The target is the head-to-tail stopper from Bclasvirinae.

Target sequence: MKWHRGDQDSQYRAGAYTVERGPVTGPAWRALGPCVATAGHTTKASAQHAAFEAILARVGDPFRADVVVGDVVEYAGMRATITMATTTGDGTPLFCLRTTRGKRHCLLRSEFRLVVP

Starting antibody Fv, with each chain numbered sequentially: VH: EVQLQESGPSLVKPSQTLSLTCSVTGDSSTPGLLSWIRKFPGNKLEYMGYILLKGKTDYHPSLKSRISITRDTSKNQYYLQLNSVTTEDTATYYCASYEIFVWGAGTTVTVSS VL: DIVLTQSPATLSVTPGDSVSLSCRASQSIGYALHWYQQKSHESPRLLIKYASIRDSGIPSRFSGSGSGTDFTLSINSVETEDFGMYFCQQLYSVDFTFGGGTKLEIK

Predicted complex (target, then binder):
């Protein structure tokens, strides 16, 4: 799981997951994202582990798990980030993504797999 | 950055076909979904339709009988055709891609005899 | 069609006032709502994406909140450059409907 610095001091992101200090008490860390909203972690690593367990559970069903904007996926052998989630006129979910090579596609949920960021 | 720019006639006569081009430029990839929107006098926005990179289209039901959205992959251009126009089609026309949050500058088309 | 109802139609305020603009969806759209500013003779400018995320370069006096059917754009301490039209847009369905707009004008 690959973490990057976020927009704020003491904030880190991996796909749709955020690990950051706060908000209630000074030194504590929290983990936020799909299937995780935990606080009171005494270390950054503990919060990052909570996010990692959440994504591991989700990738157990990689072609059918719900995905959100920011999730990292695999399409045509390339990693990509979900940039938009919408619904077609007949109610079918439609997802747009940008690959690591910068190519953009809008695809059905079954056309890509959720992966660990 | 991706940039979108509309081009086409500013005046079209009733019963004719309105044809507009959206040109995509910049150092980023082509949008996966490109939409056409129009703004009527009085500041009402109307979605017209979209085209996906792979060519699938969908159109607003009120326009479906007379609208066509197409794309030329070699030119990185998107096209809007609206048949049998009336004065009620007078509007500013935009192309946009909401996934990358980019709108064209818009082009004003007047339908008048 | 998902109908977005914006209220009020017009807000008249003095620079320095704080305001809230409402957008209500005819069905739940989760967080799939954008806010735009549009000044005369310009393209819409994205302010807030997905109900609460400010776009890059947008001043911190703009904030968004809400989910489901009720959404709010807040402007803390309105500046003279903020006057103009504000539109909400849903991205839940590919028809991408817009609200009717709120005009923010000087009192």
């Amino acid at each position: 799981m690959k973490w990057h610095r976020g927009d704020q001091d003491s904030q880190y992101r991996a796909g749709a997951y955020t690990v950051e200090r706060g908000p209630v008490t000074g030194p504590a860390w929290r983990a936020l994202g799909p299937c995780v909203a935990t606080a009171g972690h005494t270390t950054k690593a503990s919060a990052q582990h909570a996010a990692f367990e959440a994504i591991l559970a989700r990738v157990g069903d990689p072609f059918r798990a719900d995905v959100v904007v920011g999730d990292v996926v695999e399409y045509a052998g390339m990693r990509a980030t979900i940039t938009m989630a919408t619904t077609t006129g007949d109610g079918t979910p439609l997802f747009c993504l940008r690959t690591t090579r910068g190519k953009r596609h809008c695809l059905l949920r079954s056309e890509f797999r959720l992966v660990v960021p | 950055e991706v940039q979108l720019q509309e081009s086409g006639p500013s005046l079209v006569k009733p019963s004719q076909t309105l044809s507009l081009t959206c040109s995509v430029t910049g150092d980023s990839s082509t949008p996966g979904l490109l939409s056409w929107i129009r703004k009527f006098p009085g500041n009402k926005l109307e979605y017209m339709g979209y085209i996906l990179l792979k060519g699938k289209t969908d159109y607003h039901p009120s326009l479906k009988s007379r609208i066509s959205i197409t794309r030329d992959t070699s030119k990185n251009q998107y096209y809007l055709q609206l048949n049998s126009v009336t004065t009620e089609d007078t509007a500013t026309y935009y192309c946009a891609s909401y996934e990358i949050f980019v709108w064209g500058a818009g082009t004003t088309v007047t339908v008048s005899s | 069609d998902i109908v977005l109802t914006q209220s009020p139609a017009t807000l008249s305020v003095t620079p320095g006032d704080s305001v809230s603009l409402s957008c209500r969806a005819s069905q739940s759209i989760g967080y799939a709502l954008h806010w735009y500013q549009q000044k005369s003779h310009e393209s819409p400018r994205l302010l807030i994406k997905y109900a609460s995320i400010r776009d890059s370069g947008i001043p911190s006096r703009f904030s968004g909140s809400g989910s489901g059917t009720d959404f709010t754009l807040s402007i803390n301490s309105v500046e003279t450059e903020d006057f103009g039209m504000y539109f909400c847009q849903q991205l839940y369905s590919v028809d991408f409907t817009f609200g009717g707009g709120t005009k923010l004008e000087i009192k």

All structures and binding effects here were predicted from computer-built interfaces, not measured.

## Mutant 1: heavy-chain L33F

Heavy-chain Leu33, in CDR-H1, rested against target Cys106. The swap to phenylalanine was predicted to reduce affinity, so the starting design remained the template. The mutant could not be placed reliably on the target, perhaps because the ring needed too much room.

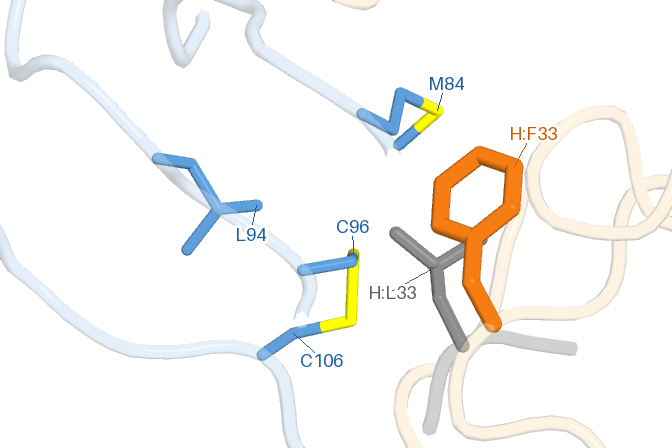
Heavy-chain L33F, with the old side chain in gray, the new one in orange, and target Met84, Leu94, Cys96 and Cys106 in blue. The close-ups each come from a single predicted structure, whose polar contacts are dashed; only those that persist from model to model count as bonds in the text.

## Mutant 2: light-chain L91T

In CDR-L3, light-chain Leu91 hydrogen-bonded through its backbone to target Thr86. Threonine was expected to benefit binding, and L91T joined the template. The backbone bond survived, while heavy-chain Ser29 gained a hydrogen bond to target Arg104 and heavy-chain Ile100 eased away from that arginine. A smaller side chain may have let the loops settle differently.

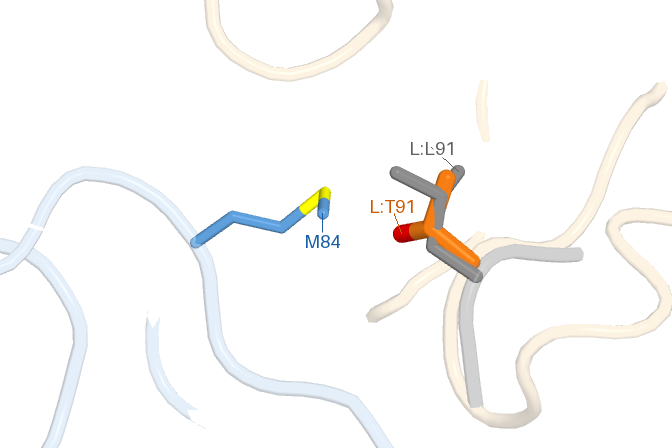
Light-chain L91T beside target Met84.

## Mutant 3: light-chain T91N/Y92L/S93H

Light-chain Thr91 and Tyr92 made backbone hydrogen bonds along target Thr86 and Thr87, which light-chain Ser93 only grazed. The computed binding call was essentially no change, and the template stayed. All three new residues bonded to target Thr86 through their backbones, and light-chain Asn91 leaned on target Met84. Reliance on the main chain probably made this stretch tolerant.

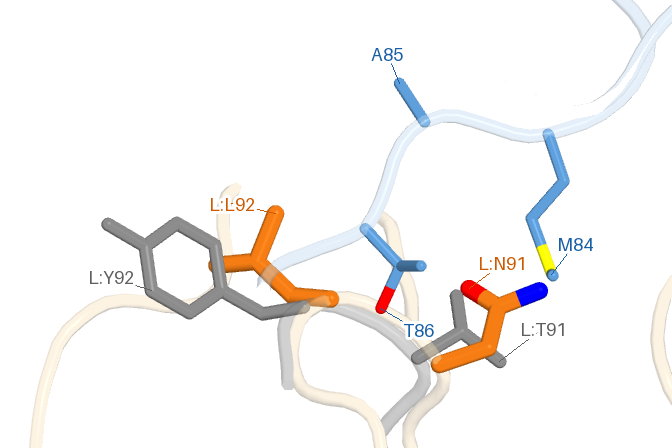
Light-chain T91N/Y92L with target Met84, Ala85 and Thr86.

## Mutant 4: heavy-chain I100E, light-chain V94H/F96V

Heavy-chain Ile100 brushed target Arg104, light-chain Val94 lay along target Thr86 through Thr88, and light-chain Phe96 pressed on target Met84. Together, the swaps were predicted to reduce affinity sharply. No dependable bound structure emerged. Disturbed nonpolar packing is a plausible cause, though no single swap can be blamed.

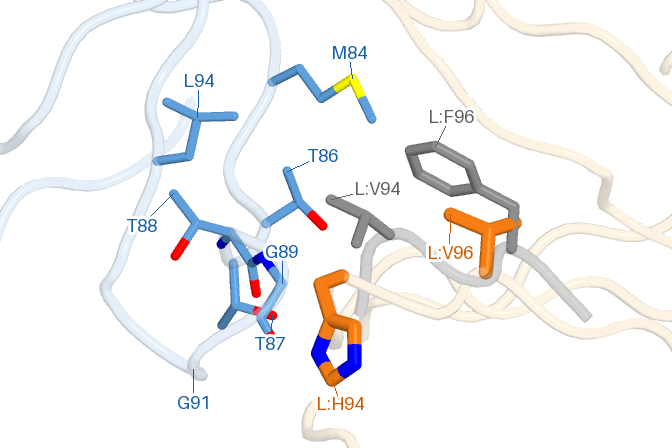
Light-chain V94H/F96V near target Met84, Thr86, Thr87 and Thr88.

## Mutant 5: light-chain F96Y

This swap added a hydroxyl to light-chain Phe96, the ring against target Met84. It was modelled as detrimental to binding relative to the template, and the mutant's placement was uncertain. The hydroxyl may have been costly to bury beside a greasy methionine.

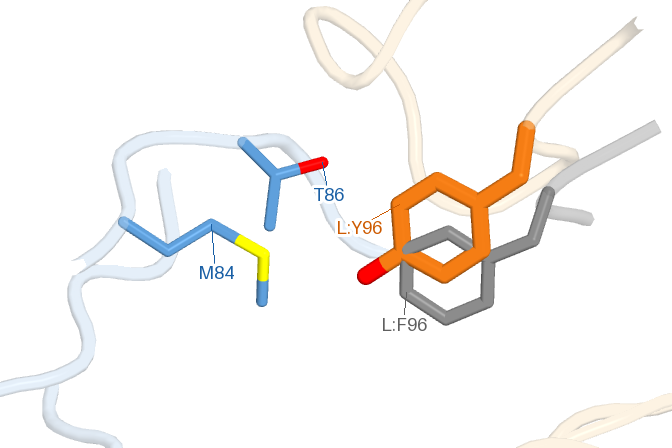
Light-chain F96Y with target Met84 and Thr86.

## Mutant 6: heavy-chain Y50H

Heavy-chain Tyr50, in CDR-H2, had no consistent contact with the target. The predicted call for histidine was a large loss of binding. No reliable complex formed, and direct contacts do not explain why. The tyrosine may have braced neighboring loops.

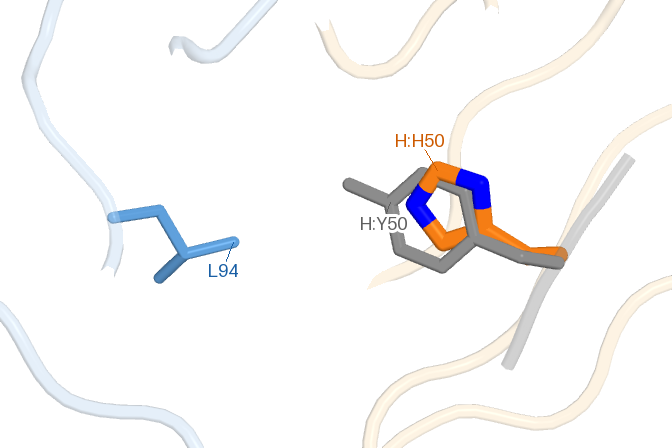
Heavy-chain Y50H near target Leu94.

## Mutant 7: heavy-chain G32W

Heavy-chain Gly32 sat just within reach of target Arg104 and Cys106. Tryptophan was predicted to be strongly affinity-reducing. The antibody found no convincing position, suggesting that the large indole did not fit where there had been no side chain.

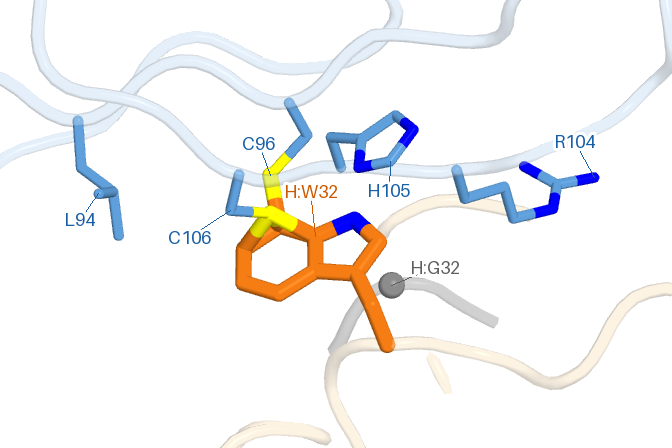
Heavy-chain G32W among target Leu94, Cys96, Arg104, His105 and Cys106.

## Mutant 8: heavy-chain I100W

In CDR-H3, heavy-chain Ile100 made only glancing contact with target Arg104. Tryptophan was expected to be highly detrimental to binding. The bound arrangement was unresolved, but the loop may depend on a compact nonpolar residue here.

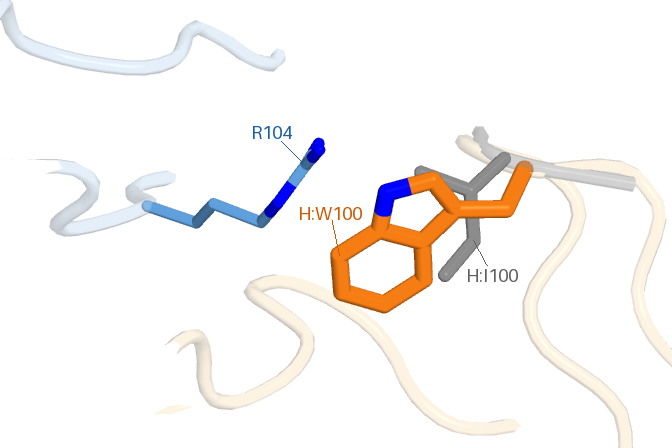
Heavy-chain I100W beside target Arg104.

## Mutant 9: heavy-chain S29G/K54F, light-chain Y50R

Heavy-chain Ser29 hydrogen-bonded to target Arg104 and the backbone of target Gly102. Heavy-chain Lys54 skimmed target Leu107, and light-chain Tyr50 skimmed target Val69, Thr83 and Met84. The computed binding call was a loss.

Neither new heavy-chain residue held a steady contact, light-chain Arg50 only grazed target Val69, and heavy-chain Leu52 lost its packing against target Cys106. Removing the serine's hydrogen bonds probably contributed, although that swap was not tested alone.

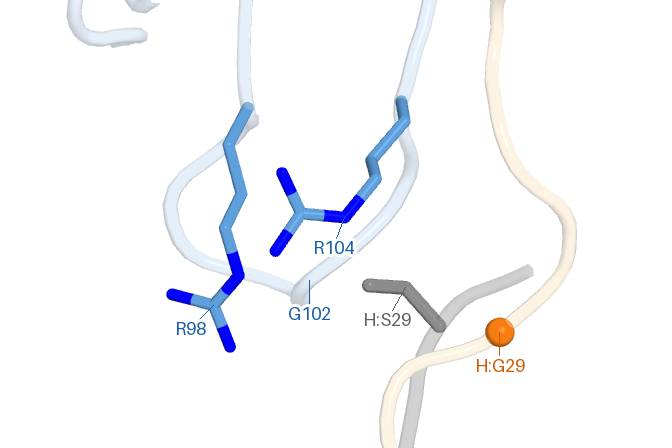
Heavy-chain S29G with target Arg98, Gly102 and Arg104.

## Mutant 10: heavy-chain G32A/L33P, light-chain Y50R

All three original residues made light contacts: heavy-chain Gly32 with target Arg104 and Cys106, heavy-chain Leu33 with target Met84, Cys96 and Cys106, and light-chain Tyr50 with target Val69, Thr83 and Met84. The combination was predicted to cut affinity steeply. It gave no trustworthy complex. Proline, which restricts the backbone and removes its hydrogen-bond donor, is a reasonable but unproven suspect.

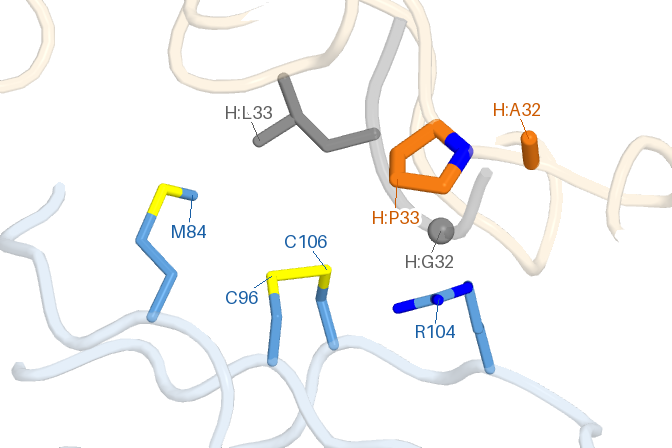
Heavy-chain G32A/L33P laid onto the template's pose, with target Met84, Cys96, Arg104 and Cys106.

## Mutant 11: light-chain S93K

Light-chain Ser93 lightly touched target Thr86 and Thr87. Lysine was expected to benefit binding, and S93K joined L91T in the template. The new residue also reached target Thr88, but its contacts all remained faint and do not explain the gain.

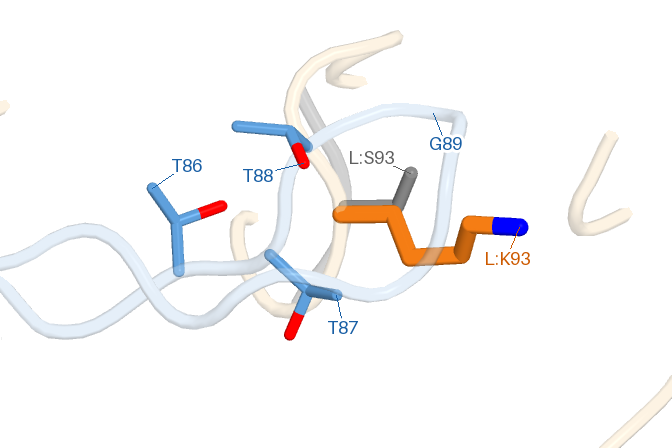
Light-chain S93K alongside target Thr86, Thr87, Thr88 and Gly89.

## Mutant 12: heavy-chain L53D

Heavy-chain Leu53 did little more than brush target Arg104. The predicted binding call for aspartate was a gain, and the swap was kept.

Heavy-chain Asp53 nestled against target His105, hydrogen-bonding to it and to the backbone of target Cys106. Heavy-chain Lys54 picked up a hydrogen bond to target Tyr75, while heavy-chain Ser29 lost its bond to target Arg104. The short carboxylate apparently satisfied polar groups on this strand that leucine could not.

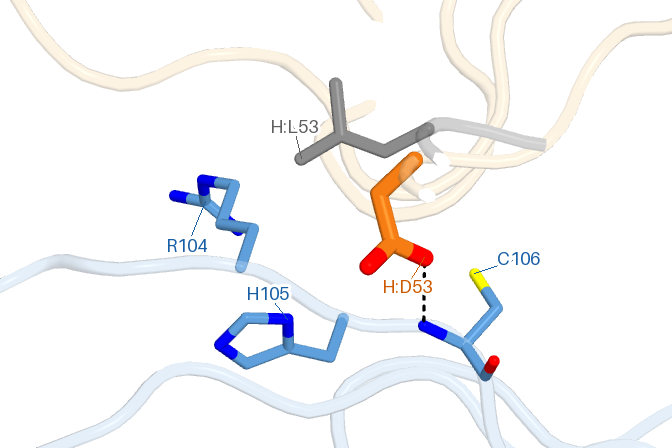
Heavy-chain L53D with target Arg104, His105 and Cys106.

## Mutant 13: heavy-chain K54E

This swap reversed the charge of heavy-chain Lys54, now bonded to target Tyr75. It was predicted to lower affinity. Glutamate lost that bond and merely grazed target Cys106. Repulsion from nearby target Glu111 is a likely reason.

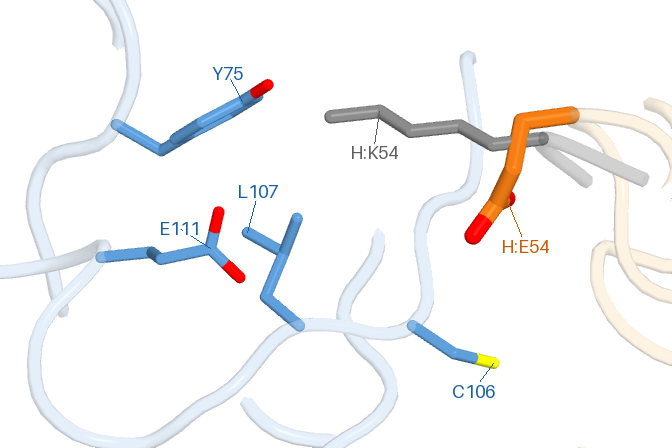
Heavy-chain K54E with target Tyr75, Cys106, Leu107 and Glu111.

## Mutant 14: heavy-chain G32A

Heavy-chain Gly32 lay at the fringe of target Arg104, His105 and Cys106. Alanine alone was modelled as roughly neutral for binding and was not kept. It fitted against target Arg104 and His105. Heavy-chain Ser29 and Glu99 also added contacts with target Arg104, as did heavy-chain Leu33 with target Cys106. There seemed to be room for a methyl group, but extra contacts did not make a better design.

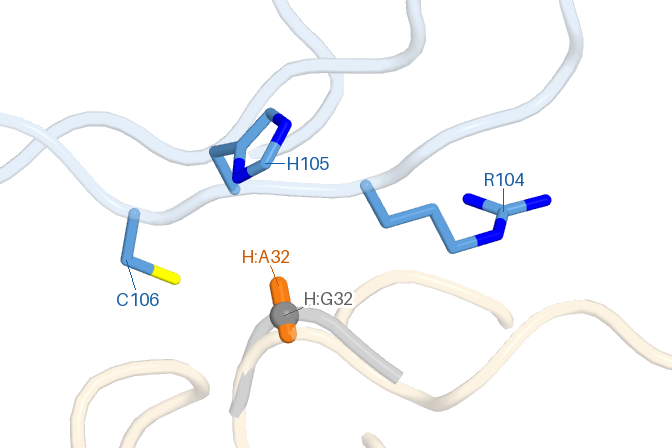
Heavy-chain G32A beside target Arg104, His105 and Cys106.

## Mutant 15: heavy-chain E99D

Heavy-chain Glu99 hydrogen-bonded to target Thr83 and formed a salt bridge with target Arg104. The computed binding call for aspartate was no real change, so glutamate stayed.

The shorter side chain gave up both bonds and settled against target Met84 and Cys96. Heavy-chain Ile100 closed in on target Arg104, and light-chain Tyr50 bonded to the backbone of target Thr83, which may have offset the losses.

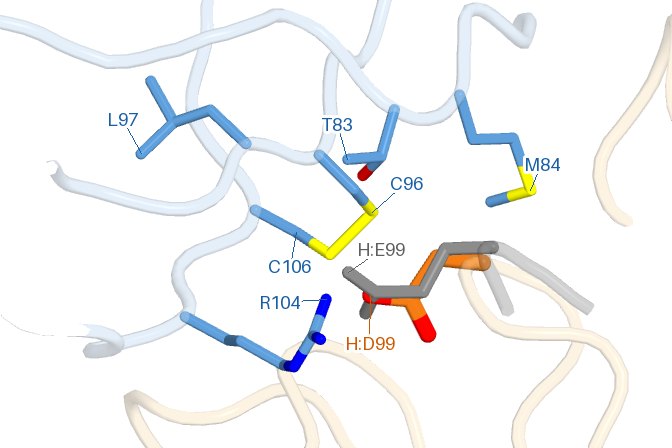
Heavy-chain E99D among target Thr83, Met84, Cys96 and Arg104.

## Mutant 16: heavy-chain T30D

Heavy-chain Thr30 had marginal contact with target Arg104. Aspartate was predicted to be about affinity-neutral and was left out. It formed no salt bridge, probably because it sat too far toward the edge to use the arginine's charge.

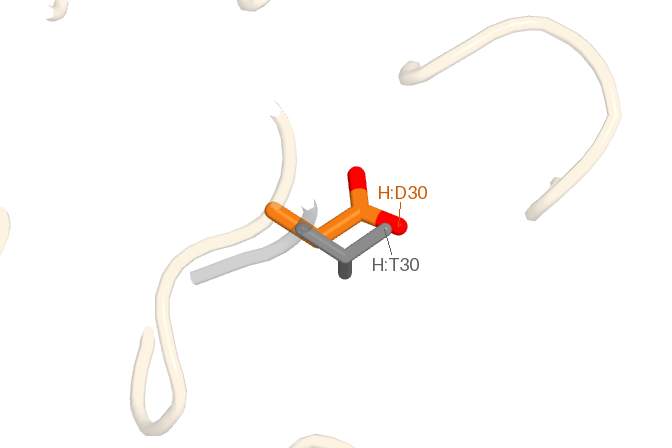
Heavy-chain T30D, with no target residue close enough to draw.

## Mutant 17: heavy-chain T30L/K54R/Y98S

In the heavy chain, Thr30 grazed target Arg104, Lys54 bonded to target Tyr75, and Tyr98 brushed target Met84. The three swaps were expected to benefit binding and entered the template together.

Heavy-chain Arg54 kept the bond to target Tyr75 and added a salt bridge to target Glu111, while the other two positions stayed peripheral. Arginine's broad charged tip can serve two partners at once, a plausible explanation, but no mutant isolated its contribution.

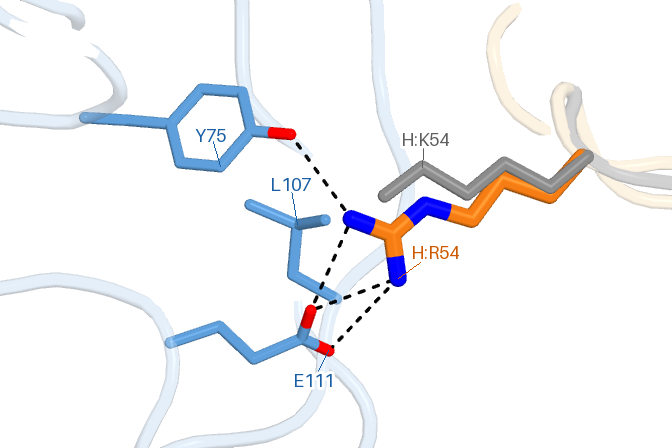
Heavy-chain K54R with target Tyr75, Leu107 and Glu111.

## The best design

Mutant 17 was the best overall, carrying heavy-chain T30L/L53D/K54R/Y98S and light-chain L91T/S93K. Its predicted binding was far better than the starting design's, and its interface was modelled with confidence.

Final sequence: VH: EVQLQESGPSLVKPSQTLSLTCSVTGDSSLPGLLSWIRKFPGNKLEYMGYILDRGKTDYHPSLKSRISITRDTSKNQYYLQLNSVTTEDTATYYCASSEIFVWGAGTTVTVSS VL: DIVLTQSPATLSVTPGDSVSLSCRASQSIGYALHWYQQKSHESPRLLIKYASIRDSGIPSRFSGSGSGTDFTLSINSVETEDFGMYFCQQTYKVDFTFGGGTKLEIK

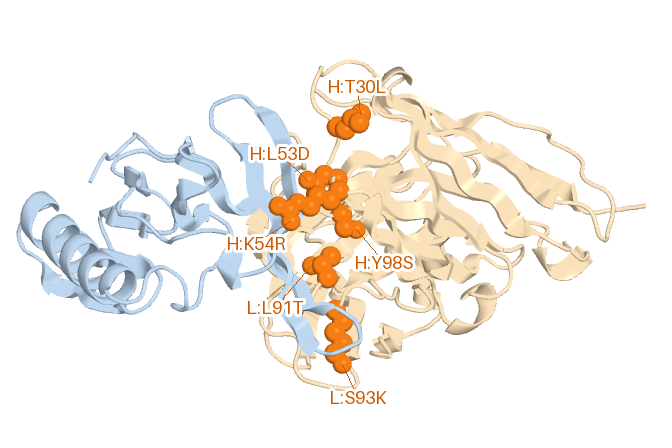
The final complex, with the target in pale blue, the antibody in pale orange, and side chains that differ from the start as orange spheres.

## What this target wants

In CDR-H2, the predictions favor nonpolar heavy-chain Leu52 against target Leu94 and Cys106, followed by aspartate at 53 for target His105 and the Cys106 backbone. Heavy-chain position 54 suits a positive side chain near target Tyr75 and Glu111. Around target Gly102 and Arg104, the models favor keeping heavy-chain Ser29 and Ile100, with glycine or alanine at heavy-chain 32 and either acidic residue at 99.

CDR-L3 holds target Thr86 and Thr87 largely through backbone hydrogen bonds. Here the predictions favor light-chain Thr91 and Lys93, while retaining nonpolar light-chain Val94 along the target's threonines and light-chain Phe96 on target Met84.

They argue against bulky rings at heavy-chain 32, 33 and 100, a negative charge at heavy-chain 54, and a hydroxyl on light-chain Phe96. They also favor keeping heavy-chain Tyr50, even though it made no steady contact with the target.